How can a binder cover exposed hydrophobic side chains when charges and backbone polar groups lie among them, each costly to bury without a partner? That is the problem posed by this site on an EthD family reductase from Bacillaceae, where helices, a loop and a strand meet. The binder is a nanobody, and both chains are numbered sequentially, with no antibody scheme. All structures and outcomes here are computed, not measured.

Target sequence: MNMATITFCYKTDVPFNEEYYRDKHLAWCNEVLKPLGMQRYEVKKFYQALDGSKPPYQVTTTLYFESSEALQAVLASEASQEGLKDVVNFYEGFPDMFVGEVVYQ

Starting nanobody: QVQLQESGGGLVQPGGSLRLSCAASGRTFRLLLSSWFRQAPGKEREFVAVANLEGGSAFYADSVQGRFTVSRDDAKNTVYLQMNSLKPEDTAVYYCAILVRGDSKEQDFYWGQGTQVTVSS

At the outset, the binder's L32 and L33 in CDR1 rest on target F94, while framework F37 and F47 lie against target A76. CDR2 reaches the strand carrying target M97 and V99, and CDR3 covers the helix carrying target Q81, L84 and K85. Each trial modifies the best design so far and is compared with it.

Can L99Q+D108V, both in CDR3, be regarded as beneficial for engaging the target?

Prediction: No, the pair is highly detrimental and is discarded. Binder L99 packs against target L84, K85 and F94, and binder D108 forms a salt bridge with K85. The variant cannot be placed with confidence, so its contacts are unknown. Putting a polar amide in a greasy spot and removing a lysine's charge partner could both hurt.

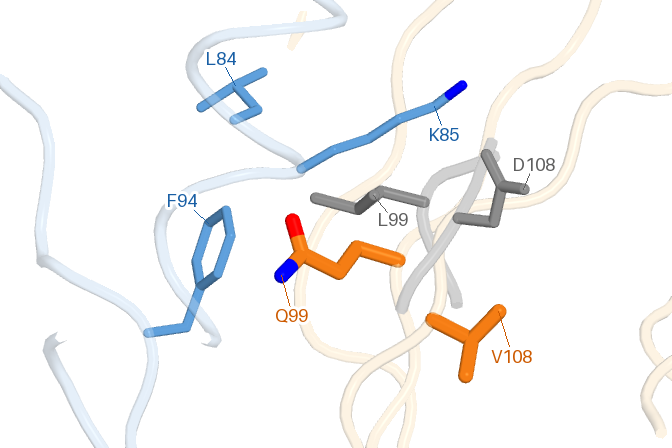
L99Q+D108V near target L84, K85 and F94, with old side chains gray, new ones orange and target residues blue. The close-ups each come from a single predicted structure, whose polar contacts are dashed; the description keeps to bonds found in a majority of the models.

What verdict would you give D108E alone?

Prediction: Neutral; binding is about flat, and D108 stays. Glutamate keeps both the packing and the salt bridge with target K85. The flexible lysine can presumably accommodate an acid that is one carbon longer.

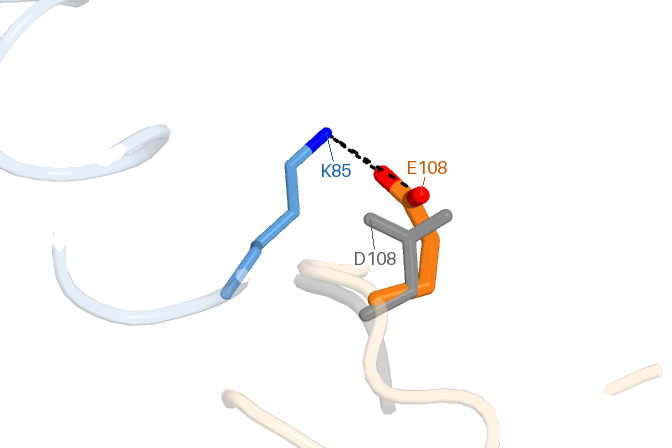
D108E beside target K85.

Suppose K105L+F109L were introduced into CDR3. What would happen to binding?

Prediction: It would probably weaken, so neither replacement is kept. Binder position 105 only grazes target V88, as lysine or leucine. Binder F109 lies across target Q81, L84 and K85, whereas leucine misses L84. Binder L99 also loses L84, and N52 and R101 lose contacts with target M97 and E92. The loosening is widespread and cannot be assigned to one replacement.

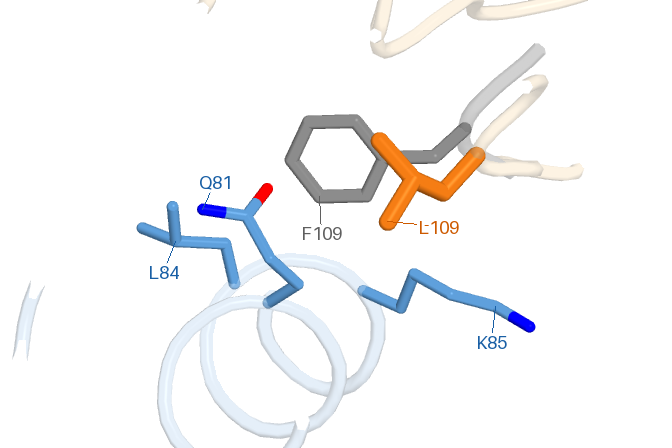
F109L beside target Q81, L84 and K85.

What does G55S+F59V, in CDR2, do to binding?

Prediction: It enhances binding, and this becomes the best design so far. Binder G55 has no lasting contact, but serine hydrogen-bonds to target D96. At position 59, phenylalanine touches target Q72, L75 and V99, while valine sits on M97, F98 and V99. Binder V50 gains target M97, S57 gains D96, and N52 trades packing on M97 for a bond to the F94 backbone. CDR2 seems to settle along the strand, helped by the hydroxyl, the smaller side chain or both.

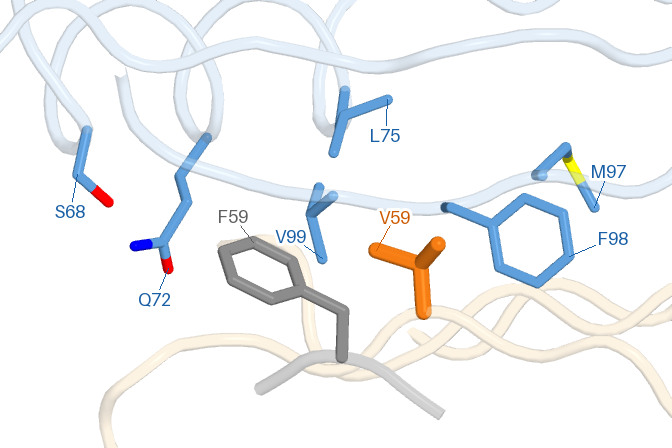
F59V among target S68, Q72, L75, M97, F98 and V99.

Would you count V59F+Q107R as beneficial?

Prediction: No, it is strongly detrimental and is dropped. The restored phenylalanine returns to target Q72 and L75, giving up M97 and F98, and the new contacts of binder V50 and N52 disappear. In CDR3, Q107 bonds to the target's K85 backbone and packs on V88, whereas arginine reaches the G93 backbone instead. The ring may push CDR2 off the strand, though the arginine could share the blame.

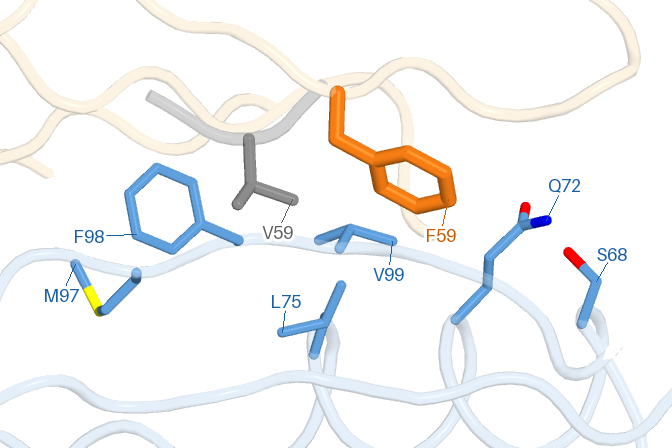
V59F among target S68, Q72, L75, M97, F98 and V99.

How would you judge L99I+D108S in CDR3?

Prediction: Very unfavourable; binding falls sharply, and the pair is set aside. Isoleucine keeps target F94 but exchanges K85 for L84. Serine loses the salt bridge to target K85 and finds no steady substitute. Farther off, binder framework D62 loses its hydrogen bonds to target Q72. Since isoleucine remains hydrophobic, the missing charge is a tempting explanation, but its different branching may matter too.

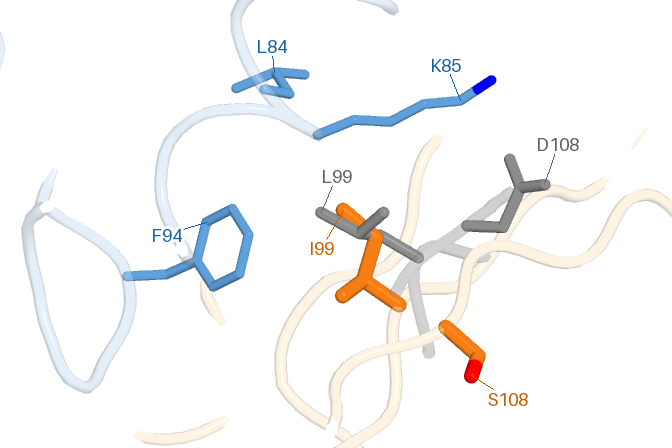
L99I+D108S near target L84, K85 and F94.

If R101S were made in CDR3, what would happen?

Prediction: Probably little change in binding, and R101 is retained. The arginine hydrogen-bonds to the backbone of target E92, while serine makes no lasting contact. That bond seems to be worth little, perhaps because water can satisfy the same backbone group.

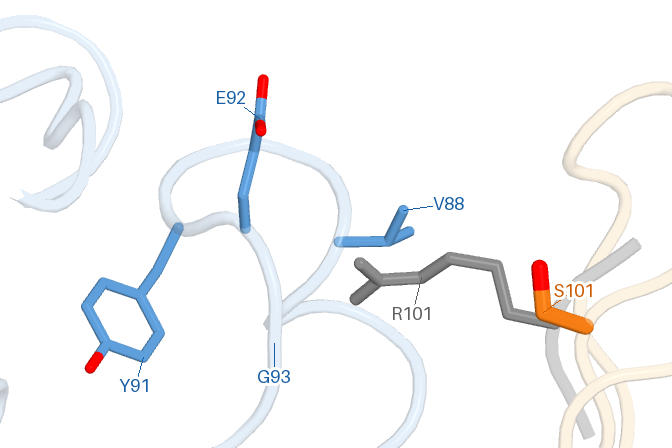
R101S near target V88, Y91, E92 and G93.

What effect does F109P have on binding?

Prediction: It leaves binding essentially unchanged and is not adopted. Of the phenylalanine's partners in CDR3's patch, target Q81, L84 and K85, proline keeps only K85. However, binder S35 now hydrogen-bonds to Q81 and binder F37 packs against it. These neighbours may compensate, so a smaller residue at 109 is not automatically a loss.

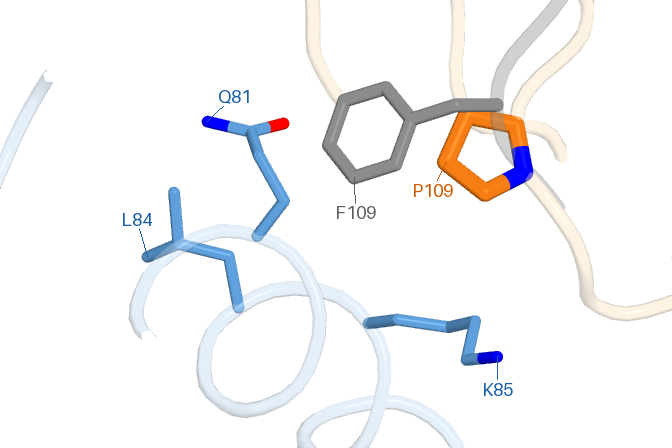
F109P beside target Q81, L84 and K85.

Can N52E, in CDR2, be considered beneficial?

Prediction: No, it is severely detrimental, and N52 stays. The asparagine packs on target F94 and hydrogen-bonds to the backbone of F94 and P95. Glutamate instead brings a negative charge close to target D96, and binder S55, S57 and V50 lose their contacts with D96 or M97. Repulsion and the loss of the amide's hydrogen-bond donor probably unseat the loop.

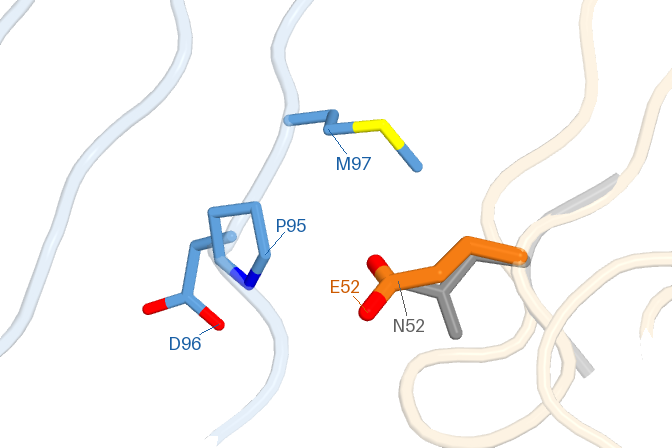
N52E near target P95, D96 and M97, with the old binder laid onto the new pose.

What is your verdict on L33A+V59P, in CDR1 and CDR2?

Prediction: Favourable; binding goes up, giving a new best design so far. Binder L33 touches target L84, F94 and M97, while alanine keeps only F94. Proline holds target M97 and V99 but lets go of F98. Binder N52 gains a hydrogen bond to target D96, and F37 replaces W111 against target Q81. These contacts do not readily explain the gain. Less crowding or a stiffer backbone might, but neither replacement is tested alone.

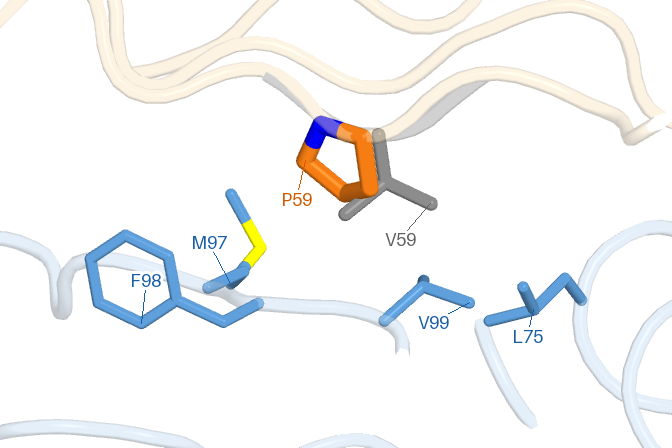
V59P among target L75, M97, F98 and V99.

Suppose F109W were introduced. How would binding respond?

Prediction: It would likely improve, and W109 is carried forward. Tryptophan preserves the phenylalanine's packing on target Q81, L84 and K85 and adds a hydrogen bond to the Q81 backbone. Binder S35 also gains a bond to Q81. This replacement stands alone, so the credit is its own. The likely reason is that an indole offers both a broad nonpolar face and an NH donor, matching this partly polar stretch of helix.

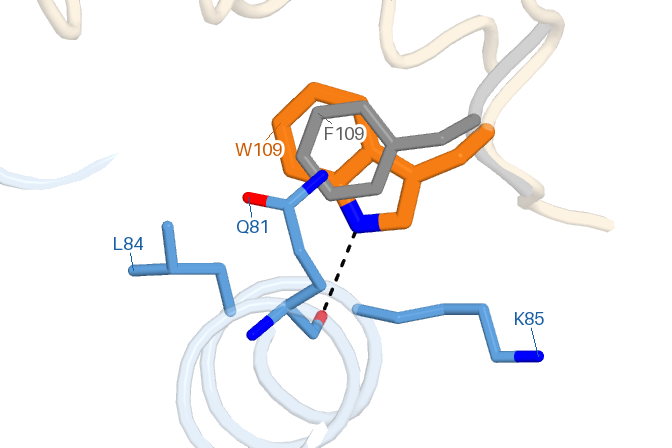
F109W beside target Q81, L84 and K85.

What does S55G+P59T do to the binder's hold on the target?

Prediction: It impairs binding, so S55 and P59 remain in CDR2. Glycine gives up the hydrogen bond to target D96 and merely brushes K11 and D96. Threonine keeps target V99 but swaps packing on M97 for a bond to its backbone. Binder S57 shifts its own bond from that backbone to D96, and binder D62 loses its bonds to target Q72. The new polar contacts apparently do not repay what is lost.

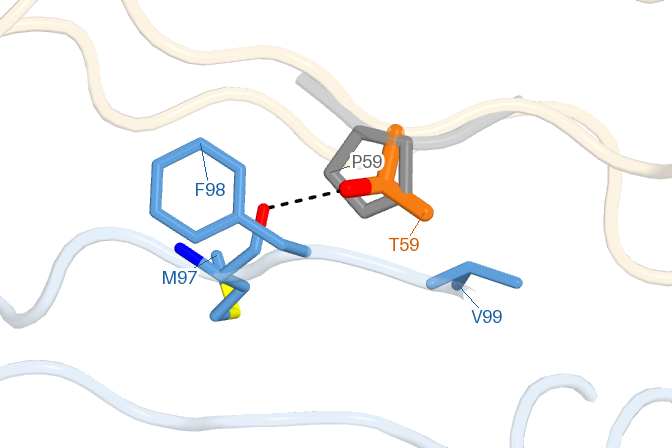
P59T beside target M97, F98 and V99.

Is N52R+R101D, in CDR2 and CDR3, beneficial for engaging the target?

Prediction: No, it is highly detrimental and is abandoned. Binder N52 bonds to target D96 and the F94 and P95 backbone, and binder R101 now bonds to the target's Y91 backbone. No reliable pose emerges for the variant. Arginine might seem a natural partner for D96, but it may be too long for the asparagine's place. Aspartate at 101 could also be repelled by target E92.

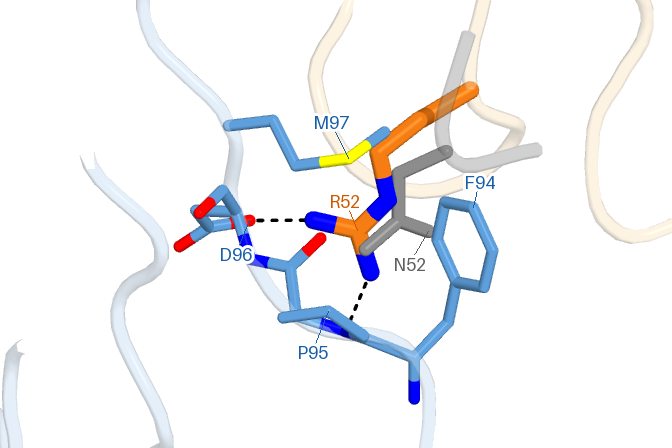
N52R near target F94, P95, D96 and M97.

How would you rate S57Y+D108Y, in CDR2 and CDR3?

Prediction: Very unfavourable; binding drops steeply, and neither tyrosine is kept. At binder position 57, the ring still packs on target D96 and adds F98, but the serine's bond to the M97 backbone is gone. At 108, tyrosine has no steady contact, and the salt bridge to target K85 is lost. Binder L99 also leaves K85. Added aromatic surface seems a poor exchange for well-placed polar bonds.

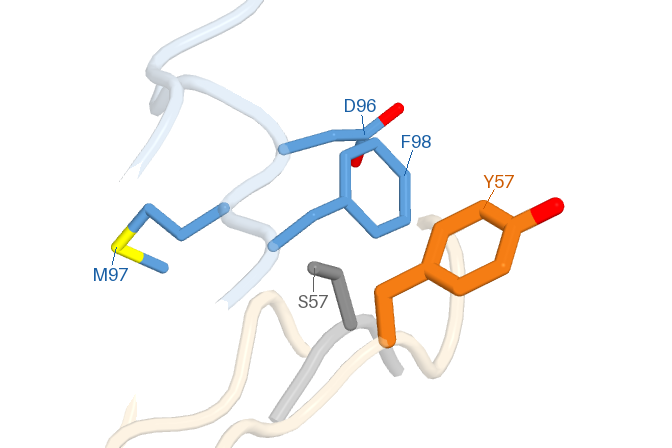
S57Y beside target D96, M97 and F98.

What if R101S were introduced into the present best design so far?

Prediction: Binding would probably change little, and R101 again stays. The arginine's bond, this time to the backbone of target Y91, disappears, and serine finds no regular partner. The same result in a different background strengthens the inference that this CDR3 contact is dispensable.

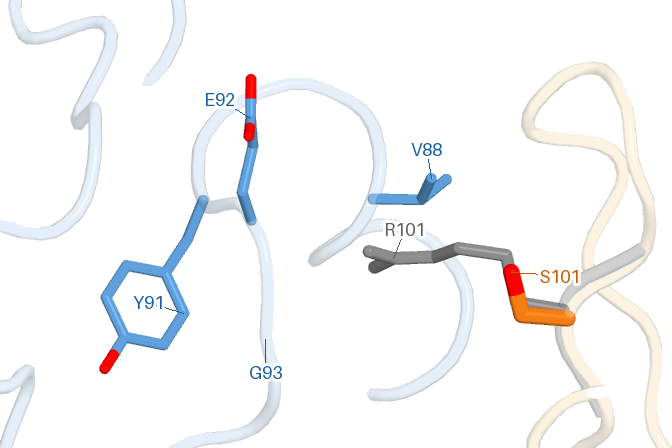
R101S near target V88, Y91, E92 and G93.

What does S35Y, in CDR1, do to binding?

Prediction: It greatly impairs binding, so S35 is retained. The serine hydrogen-bonds to target Q81, and the tyrosine variant yields no trustworthy pose. Both residues carry a hydroxyl, but tyrosine holds it at the end of a bulky ring, for which there is probably no room.

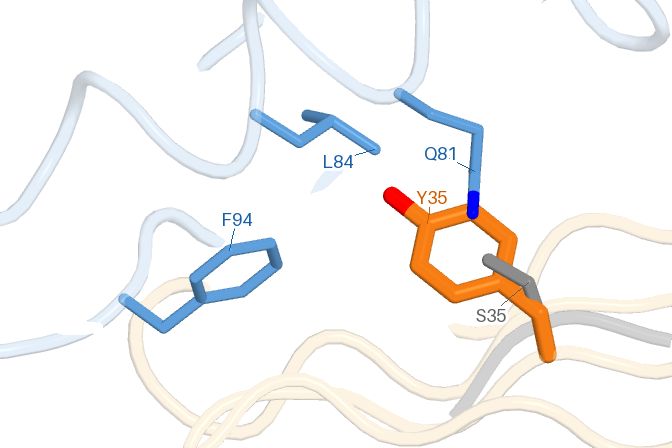
S35Y near target Q81, L84 and F94, with the variant laid onto the earlier design's pose.

The best design overall carries L33A+G55S+F59P+F109W. It has a confidently modelled interface and is predicted to bind far better than the starting nanobody.

Final sequence: QVQLQESGGGLVQPGGSLRLSCAASGRTFRLLASSWFRQAPGKEREFVAVANLESGSAPYADSVQGRFTVSRDDAKNTVYLQMNSLKPEDTAVYYCAILVRGDSKEQDWYWGQGTQVTVSS

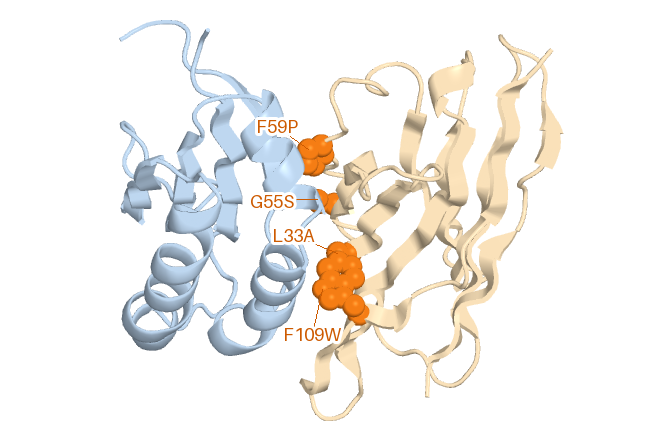
The whole final complex, with the target pale blue, the binder pale orange and side chains that differ from the start as orange spheres.

What, then, does this target want? Along its F94 to V99 stretch, the predictions favour compact binder side chains: asparagine at 52 and serines at 55 and 57 to bond with D96 and the backbone, and proline or valine at 59 to cover M97 and V99. Target F94 is met by nonpolar residues at binder positions 32, 33 and 99, with alanine sufficient at 33.

On the target's Q81 to K85 helix, they favour tryptophan at binder position 109, a small serine at 35, and aspartate or glutamate at 108 facing K85. Every variant lacking that acid fares far worse, although each also carries another replacement. Binder position 101 tolerates serine as well as arginine.

The clearest things to avoid, according to the predictions, are glutamate at binder position 52, next to target D96, and tyrosine at 35. Paired replacements also argue, less firmly, against bulky side chains at 52, 57 and 59, and against giving up L99 or Q107.